The binder covered a largely helical surface of a DUF2867 domain-containing protein from Sphingomonadales. Aromatic and small nonpolar side chains formed the middle of this patch, and several arginines lay around it.

Target sequence: MIQVTAPQLPPESLLARRRGPECYRDAFRASVTGEVSLGELITAFFSSRTFLTERMALHLIGRGAGHAEIAALAAGRTERFAAWEVEAREDEELLMHDFLDKTCCWLAVSSRGEDGALDGPLPVPETGRTYIWFGTAVREFEGPIVRRLRGAHRWYARHLLEAAARGLQPRDQ

Starting minibinder, 64 residues: MKDEDNLTREELIEIFRKAANELADNETIKELMFDFIEDIDGEDDEDRFIGKSGLMISKLYQIQ

The two are predicted to dock like this:
Amino acid sequence: MIQVTAPQLPPESLLARRRGPECYRDAFRASVTGEVSLGELITAFFSSRTFLTERMALHLIGRGAGHAEIAALAAGRTERFAAWEVEAREDEELLMHDFLDKTCCWLAVSSRGEDGALDGPLPVPETGRTYIWFGTAVREFEGPIVRRLRGAHRWYARHLLEAAARGLQPRDQ
Amino acid sequence: MKDEDNLTREELIEIFRKAANELADNETIKELMFDFIEDIDGEDDEDRFIGKSGLMISKLYQIQ
Repeated sequence: MIQVTAPQLPPESLLARRRGPECYRDAFRASVTGEVSLGELITAFFSSRTFLTERMALHLIGRGAGHAEIAALAAGRTERFAAWEVEAREDEELLMHDFLDKTCCWLAVSSRGEDGALDGPLPVPETGRTYIWFGTAVREFEGPIVRRLRGAHRWYARHLLEAAARGLQPRDQ
Repeated sequence: MKDEDNLTREELIEIFRKAANELADNETIKELMFDFIEDIDGEDDEDRFIGKSGLMISKLYQIQ
């Protein structure tokens, strides 16, 4: 069973440290078995059936997000993907903004290094697991619809991360 | 906003209708949005419903 939670956005994450106009930011987290690299998360997230509708829409306007583009993004070989531009990338975090600079997409992994000398910026799970993270930044809407639309946005974000987590879990035989 | 984590299909569609009514720049855009909302509402496949809803959410953020 995959459970997606909405913890406080880690303050040392690329998303929290992003400078820019005031915007709403959120973070979602799930726990998966084994070690999962950032590249593996990127592949699972953008290849999911849940993301397929957006991929098809992007294809129609010439901003393809096919397997070759996903692989290039996962490998760190590109600075552009779909309607996004890579803003920052670390071993465990990817931050992208759309080319209109209205939204951001943040994907991250974190796992326990047993007594490791290097502390990462993100909370880690128990040994043998990886946290996967999805976060966004969006400009706040004005007016009374703000809370309702934020709710829909959070609902969608949870489904996207859940789909990625399902793609990363070993199948139970 | 306890409901934001447990939105039903009906609640989500209502959010989209209210957002289209409040945020669309003119009647033509509003009608196009309502047509798409009806397409989402008629979707029987859960993954496609979620995906179409995500596209609607993205469009609503773009017009801001």

Structures and outcomes were computed, not measured, with each change judged by how its predicted interface was rated.

At the start, the binder's third helix laid Phe49, Ile50, Ser53 and Ile57 against the target stretch from Ala152 to His159. Its first helix and the preceding loop covered target Ile145, Arg148, Ala152 and Trp155, while binder aspartates paired with target Arg49 and Arg158. Each variant was made from, and compared with, the best design so far.

I15W + L23Y came out far behind the starting design in the prediction. In the first helix, Ile15 had rested on target Arg148, and tryptophan reached Ala152 as well. Leu23 had only grazed target Leu149, whereas tyrosine lay against Ile145. The added contacts did not explain the loss, though two large rings may have fitted poorly between the helix and the target.

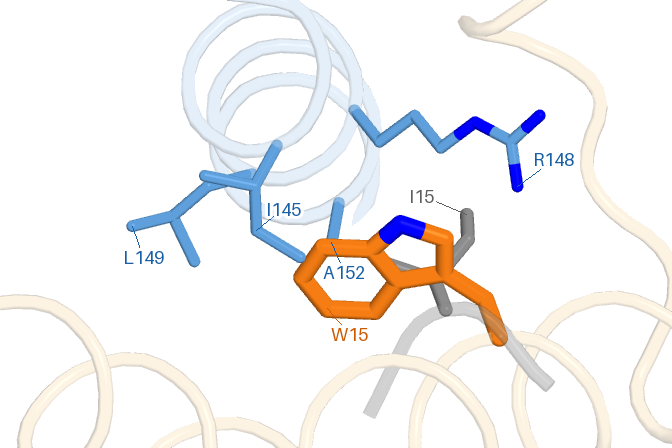
I15W is shown with the old side chain in gray, the new one in orange, and target Ile145, Arg148, Leu149 and Ala152 in blue. Each close-up shows one of several predicted models, with close polar atoms joined by dashes; the text goes by what most predictions agree on, which may be fewer bonds.

G51L + I57L was predicted to bind much more weakly. In the third helix, Gly51 had sat lightly beside target Thr50 and Thr53, and leucine put a side chain against Thr53. Leu57 kept the isoleucine's contacts with target Ala152 and Tyr156 but lost His153. Salt bridges from binder Asp5 to target Arg158 and from binder Asp45 to target Arg49 also disappeared, suggesting a shift in how the binder sat.

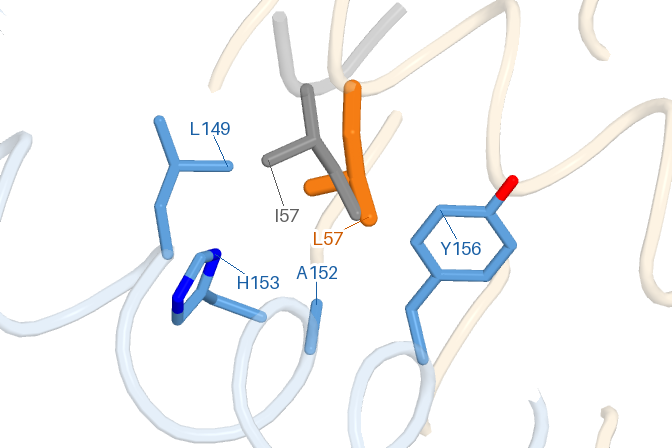
I57L is shown among target Leu149, Ala152, His153 and Tyr156.

L12F + L60E was expected to hurt badly. Leu12 in the first helix had covered target Ala152 and Trp155, and Leu60 in the third had met target Leu149. The variant could not be placed on the target with confidence, so its new contacts were unknown. Crowding by the ring or a charge beside a nonpolar surface could each have been responsible.

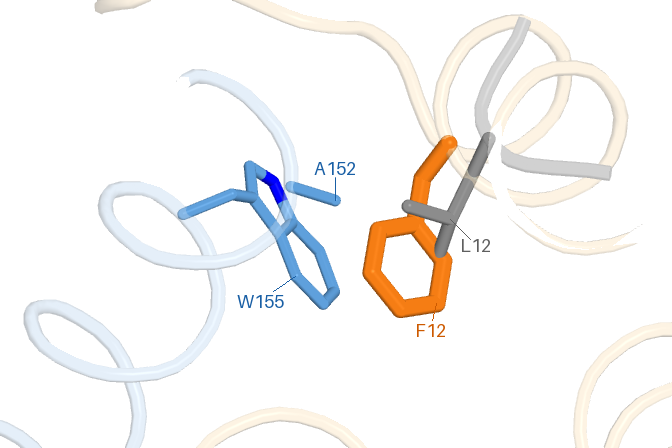
L12F is shown beside target Ala152 and Trp155.

L7F + E22D left the prediction about level, and the starting design was kept. Leu7, in the opening loop, had touched target Ala152 and Trp155, and phenylalanine added Gly151. In the first helix, aspartate skimmed target Ile145 just as Glu22 had. Elsewhere, binder Lys18 and Tyr61 gained contacts while Ile57 lost target Tyr156, so gains and losses may have cancelled.

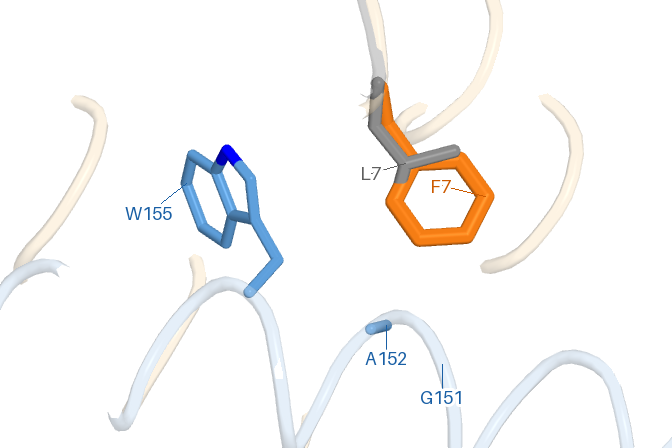
L7F is shown with target Gly151, Ala152 and Trp155.

With I15D + E22F, predicted binding weakened. Aspartate gave up most of Ile15's contact with target Arg148 and formed no salt bridge in return. Phe22 settled on target Ile145, which the glutamate had hardly reached. Position 15 may have needed nonpolar bulk against the arginine's long side chain more than an opposite charge, although the two mutations were not separated.

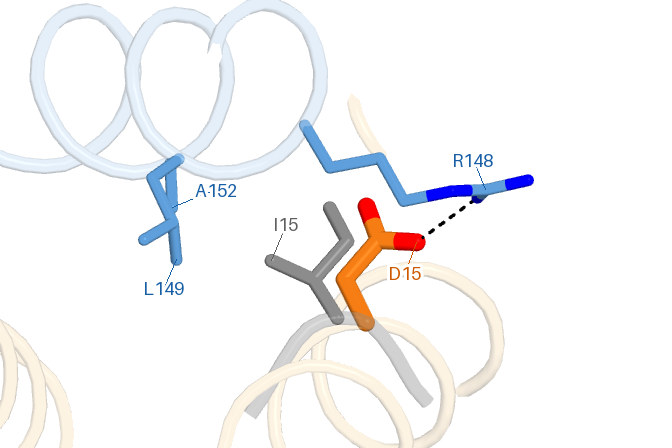
I15D is shown near target Arg148, Leu149 and Ala152.

K52V + Y61W fell behind in the prediction. Both sites were in the third helix, where position 52 only brushed target Thr53 with either residue. Tyr61 had lain against target Val138 and His153. Tryptophan kept Val138, reached Leu149 and Arg150, and hydrogen-bonded to the target backbone at Arg139, but left His153. That contact may have mattered more than the new ones, or valine, a poor helix former, may have carried its own cost.

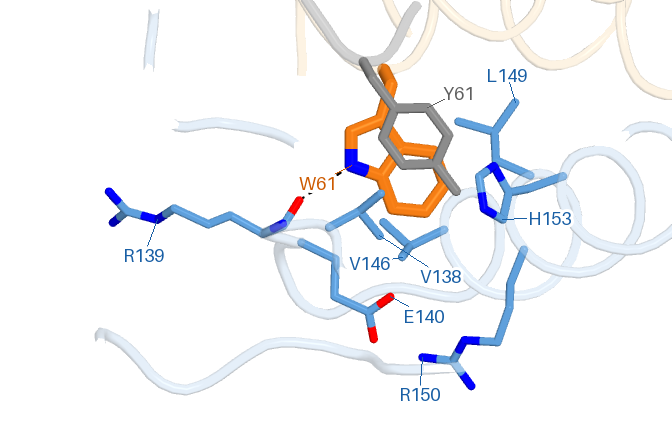
Y61W is shown with target residues including Val138, Arg139, Leu149, Arg150 and His153.

M1E + G51Y was predicted to bind more weakly. The binder's first residue made no lasting target contact before or after. Tyr51 pressed on target Thr53, while binder Ile50 lost target Thr50 and binder Leu55 lost target Ala57. As with the earlier leucine, a side chain in place of glycine plausibly got in the way of a close fit between the helices.

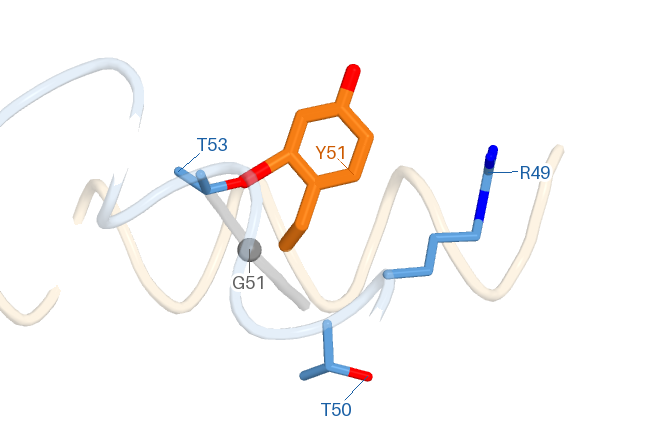
G51Y is shown beside target Arg49, Thr50 and Thr53.

L7I + I50S was expected to hurt. Ile7 held target Trp155 and exchanged Ala152 for Gly151. Ile50 had nestled among target Thr50, Trp155, Tyr156 and His159, all of which the small, polar serine scarcely reached. Leaving this mostly aromatic hollow unfilled was the likelier cause, and a new contact between binder Tyr61 and target Leu149 did not rescue the variant.

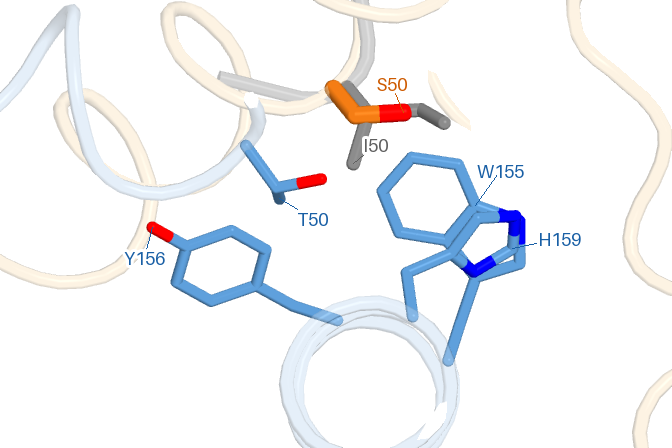
I50S is shown among target Thr50, Trp155, Tyr156 and His159.

L7F + I57L made little predicted difference and was not kept. Phe7 met target Gly151 and Trp155 but left Ala152, and Leu57 again lost target His153. Binder Glu22 gained target Pro144, while binder Leu60 came off target Leu149. Since I57L was tolerated here, G51L became the stronger suspect in their earlier pairing.

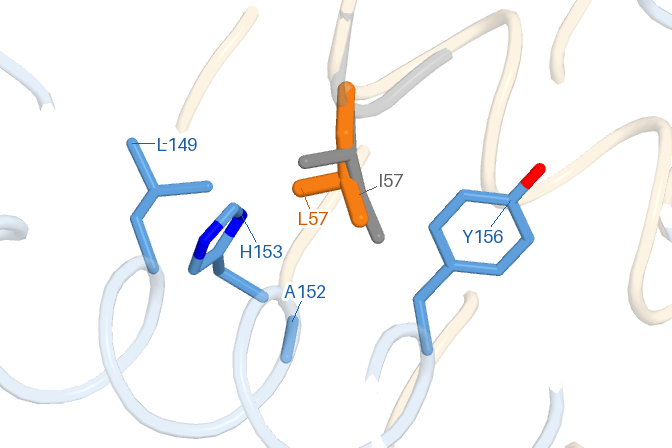
I57L is shown with target Leu149, Ala152, His153 and Tyr156.

L7I + E22M came out roughly even in the prediction, so the starting design still stood. Ile7 again lay on target Gly151 and Trp155, and methionine extended the faint contact of Glu22 into packing against target Pro144 and Ile145, without evident benefit. The tolerance of L7I strengthened the case that I50S had caused the earlier setback.

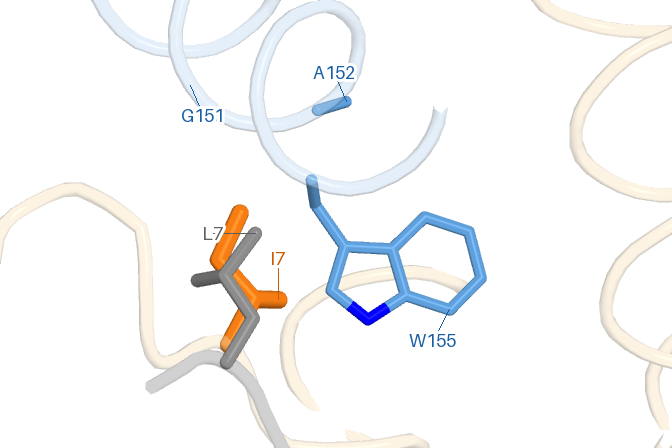
L7I is shown beside target Gly151, Ala152 and Trp155.

D5K + D47E was predicted to bind more tightly and became the best design so far. In the opening loop, Lys5 still leaned on target Arg158 but lost the aspartate's salt bridge. Neighbouring binder Glu4 took that bridge over and also packed against target Trp155. In the third helix, the longer Glu47 stayed in contact with target Arg49 while moving its salt bridge from there to Arg166. The acids may have been better placed among the target's arginines, but neither mutation could be credited alone.

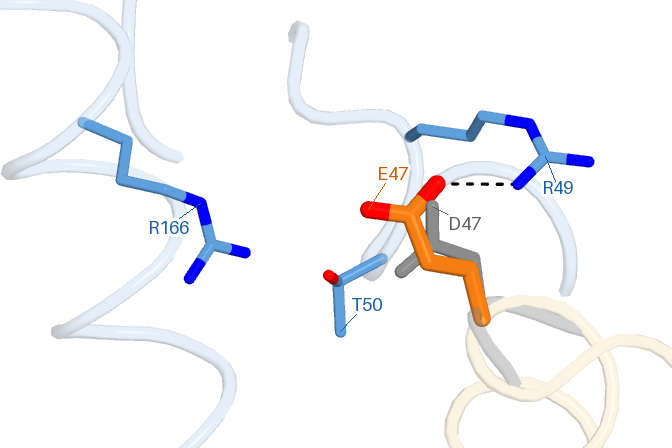
D47E is shown with target Arg49, Thr50 and Arg166.

L12I + Q64M, added to that design, came out ahead in the prediction and was also carried forward. Ile12 covered target Ala152 and Trp155 as leucine had. At the binder's C terminus, methionine stayed on target Phe141 but gave up the glutamine's contact with Ile145 and a backbone hydrogen bond to Lys102. Binder Ile15 gained target Ala152, binder Tyr61 gained target Thr103, and binder Arg48 no longer sat close to the like-charged target Arg49. Snugger nonpolar packing and less repulsion were plausible reasons, with each mutation's share unresolved.

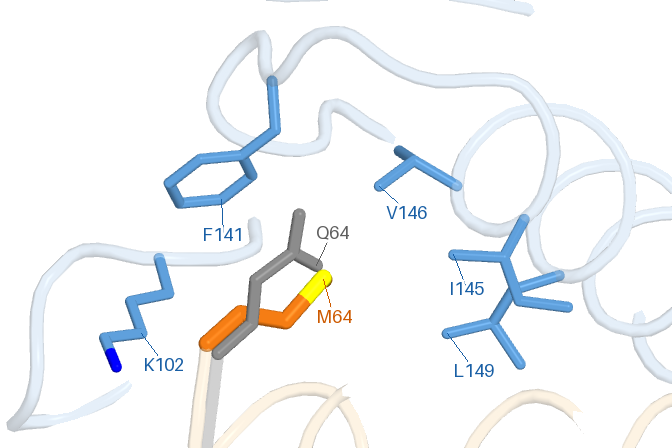
Q64M is shown near target Lys102, Phe141, Ile145, Val146 and Leu149.

G51N + M64N dropped far behind the best design so far in the prediction. Asn51 packed against and hydrogen-bonded to target Thr53, which glycine had only skimmed. Asn64 left target Phe141 for Ile145 and regained the backbone bond to Lys102. Contacts along the first helix also rearranged: Ile15 lost target Arg148, Ala19 lost target Ile145, and Glu22 traded that isoleucine for a salt bridge to Arg148. The new polar bonds apparently did not repay the disturbed packing.

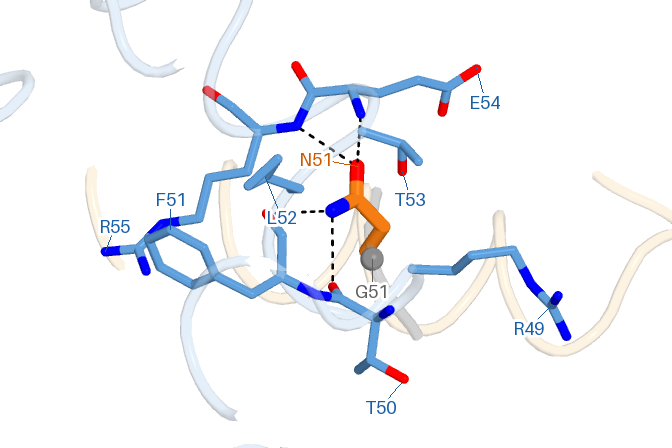
G51N is shown along the target stretch from Arg49 to Arg55, including Thr53.

F16N + K18R was expected neither to help nor to hurt, and was set aside. In the first helix, Phe16 had only brushed target Ala152, and asparagine made no consistent contact. Arg18 left a positive charge near target Arg148, just as lysine had. Some third-helix contacts were reshuffled, but losing a marginal contact and conserving a charge seemed to matter little.

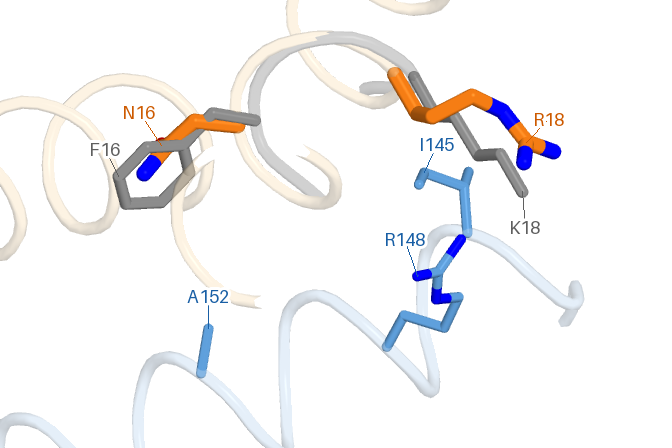
K18R and F16N are shown with target Ile145, Arg148 and Ala152.

For S53L + Q62M, predicted binding was much weaker. At the end of the third helix, Met62 reproduced the glutamine's contact with target Leu100 and its backbone bond to Lys102. Ser53 had touched target Trp155, and leucine reached Tyr156 too. Meanwhile binder Glu4 and Leu7 lost target Trp155, and binder Ile12 lost target Ala152. Extra bulk at position 53 probably displaced the other residues gathered around the tryptophan.

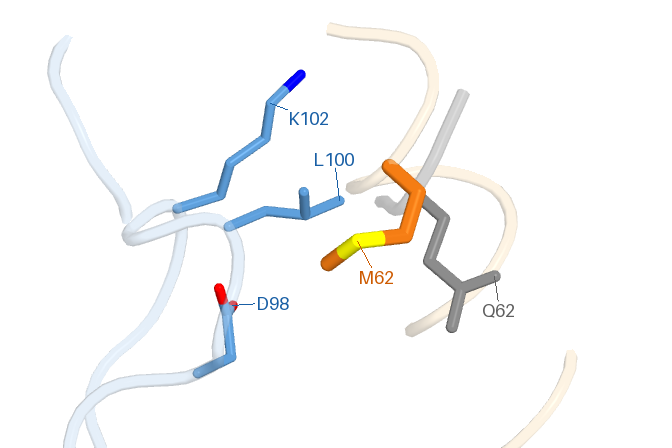
Q62M is shown beside target Asp98, Leu100 and Lys102.

K5T + L55Q came out behind in the prediction. Thr5 kept target Arg158 and added Arg154, but binder Glu4 lost target Gly151 and its salt bridge to Arg158. In the third helix, Gln55 exchanged leucine's nonpolar contact with target Ala57 for contacts with Thr53 and Glu54, including a hydrogen bond to the Thr53 backbone. Either the broken bridge or the lost nonpolar contact could have explained the result.

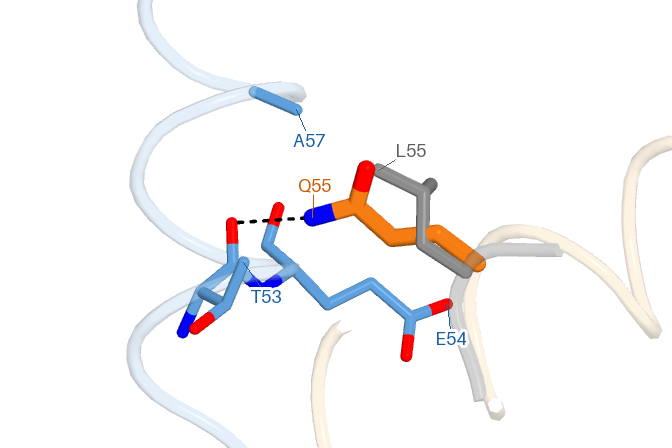
L55Q is shown with target Thr53, Glu54 and Ala57.

The best design overall carried D5K + L12I + D47E + Q64M. It came out far ahead of the start in the prediction, with a confidently modelled interface.

Final sequence: MKDEKNLTREEIIEIFRKAANELADNETIKELMFDFIEDIDGEDDEERFIGKSGLMISKLYQIM

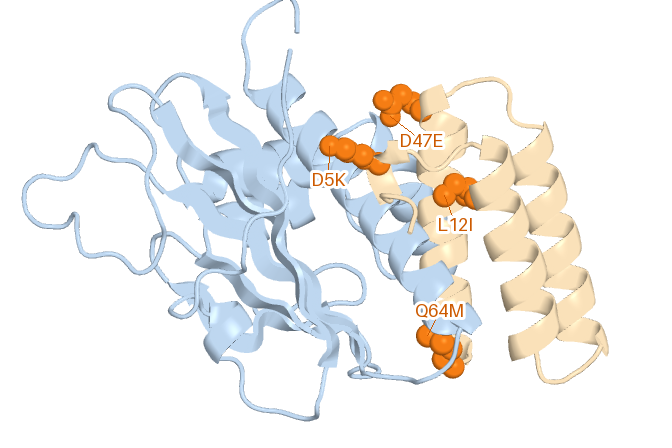
The whole final complex is shown with the target in pale blue, the binder in pale orange, and side chains that differ from the start as orange spheres.

The predictions favored a binder that covered target Leu149, Ala152, Trp155 and Tyr156 with medium-sized aliphatic side chains, here Ile12, Ile15, Ile50, Ile57 and Leu60, with binder Phe49 also on the tryptophan. Further out, binder Tyr61 lay against target Val138 and hydrogen-bonded to His153, while nonpolar Leu55 and Met64 met target Ala57 and Phe141, respectively. Acids suited the arginine-rich rim: binder Glu4 paired with target Arg154 and Arg158, binder Asp45 with target Arg49, and binder Glu47 ended up against that arginine with a hydrogen bond to target Thr50. Binder position 7 accepted leucine, isoleucine or phenylalanine, and position 57 accepted leucine.

Because mutations came in pairs, the needs of single positions remained inferences. Within that limit, the predictions favored keeping binder Gly51 and Ser53 small. They went against larger rings at binder positions 12, 15 and 61, and against polar or charged replacements at 15, 50, 55 and 60. An added contact or hydrogen bond generally brought no predicted gain when it unsettled the packing around it.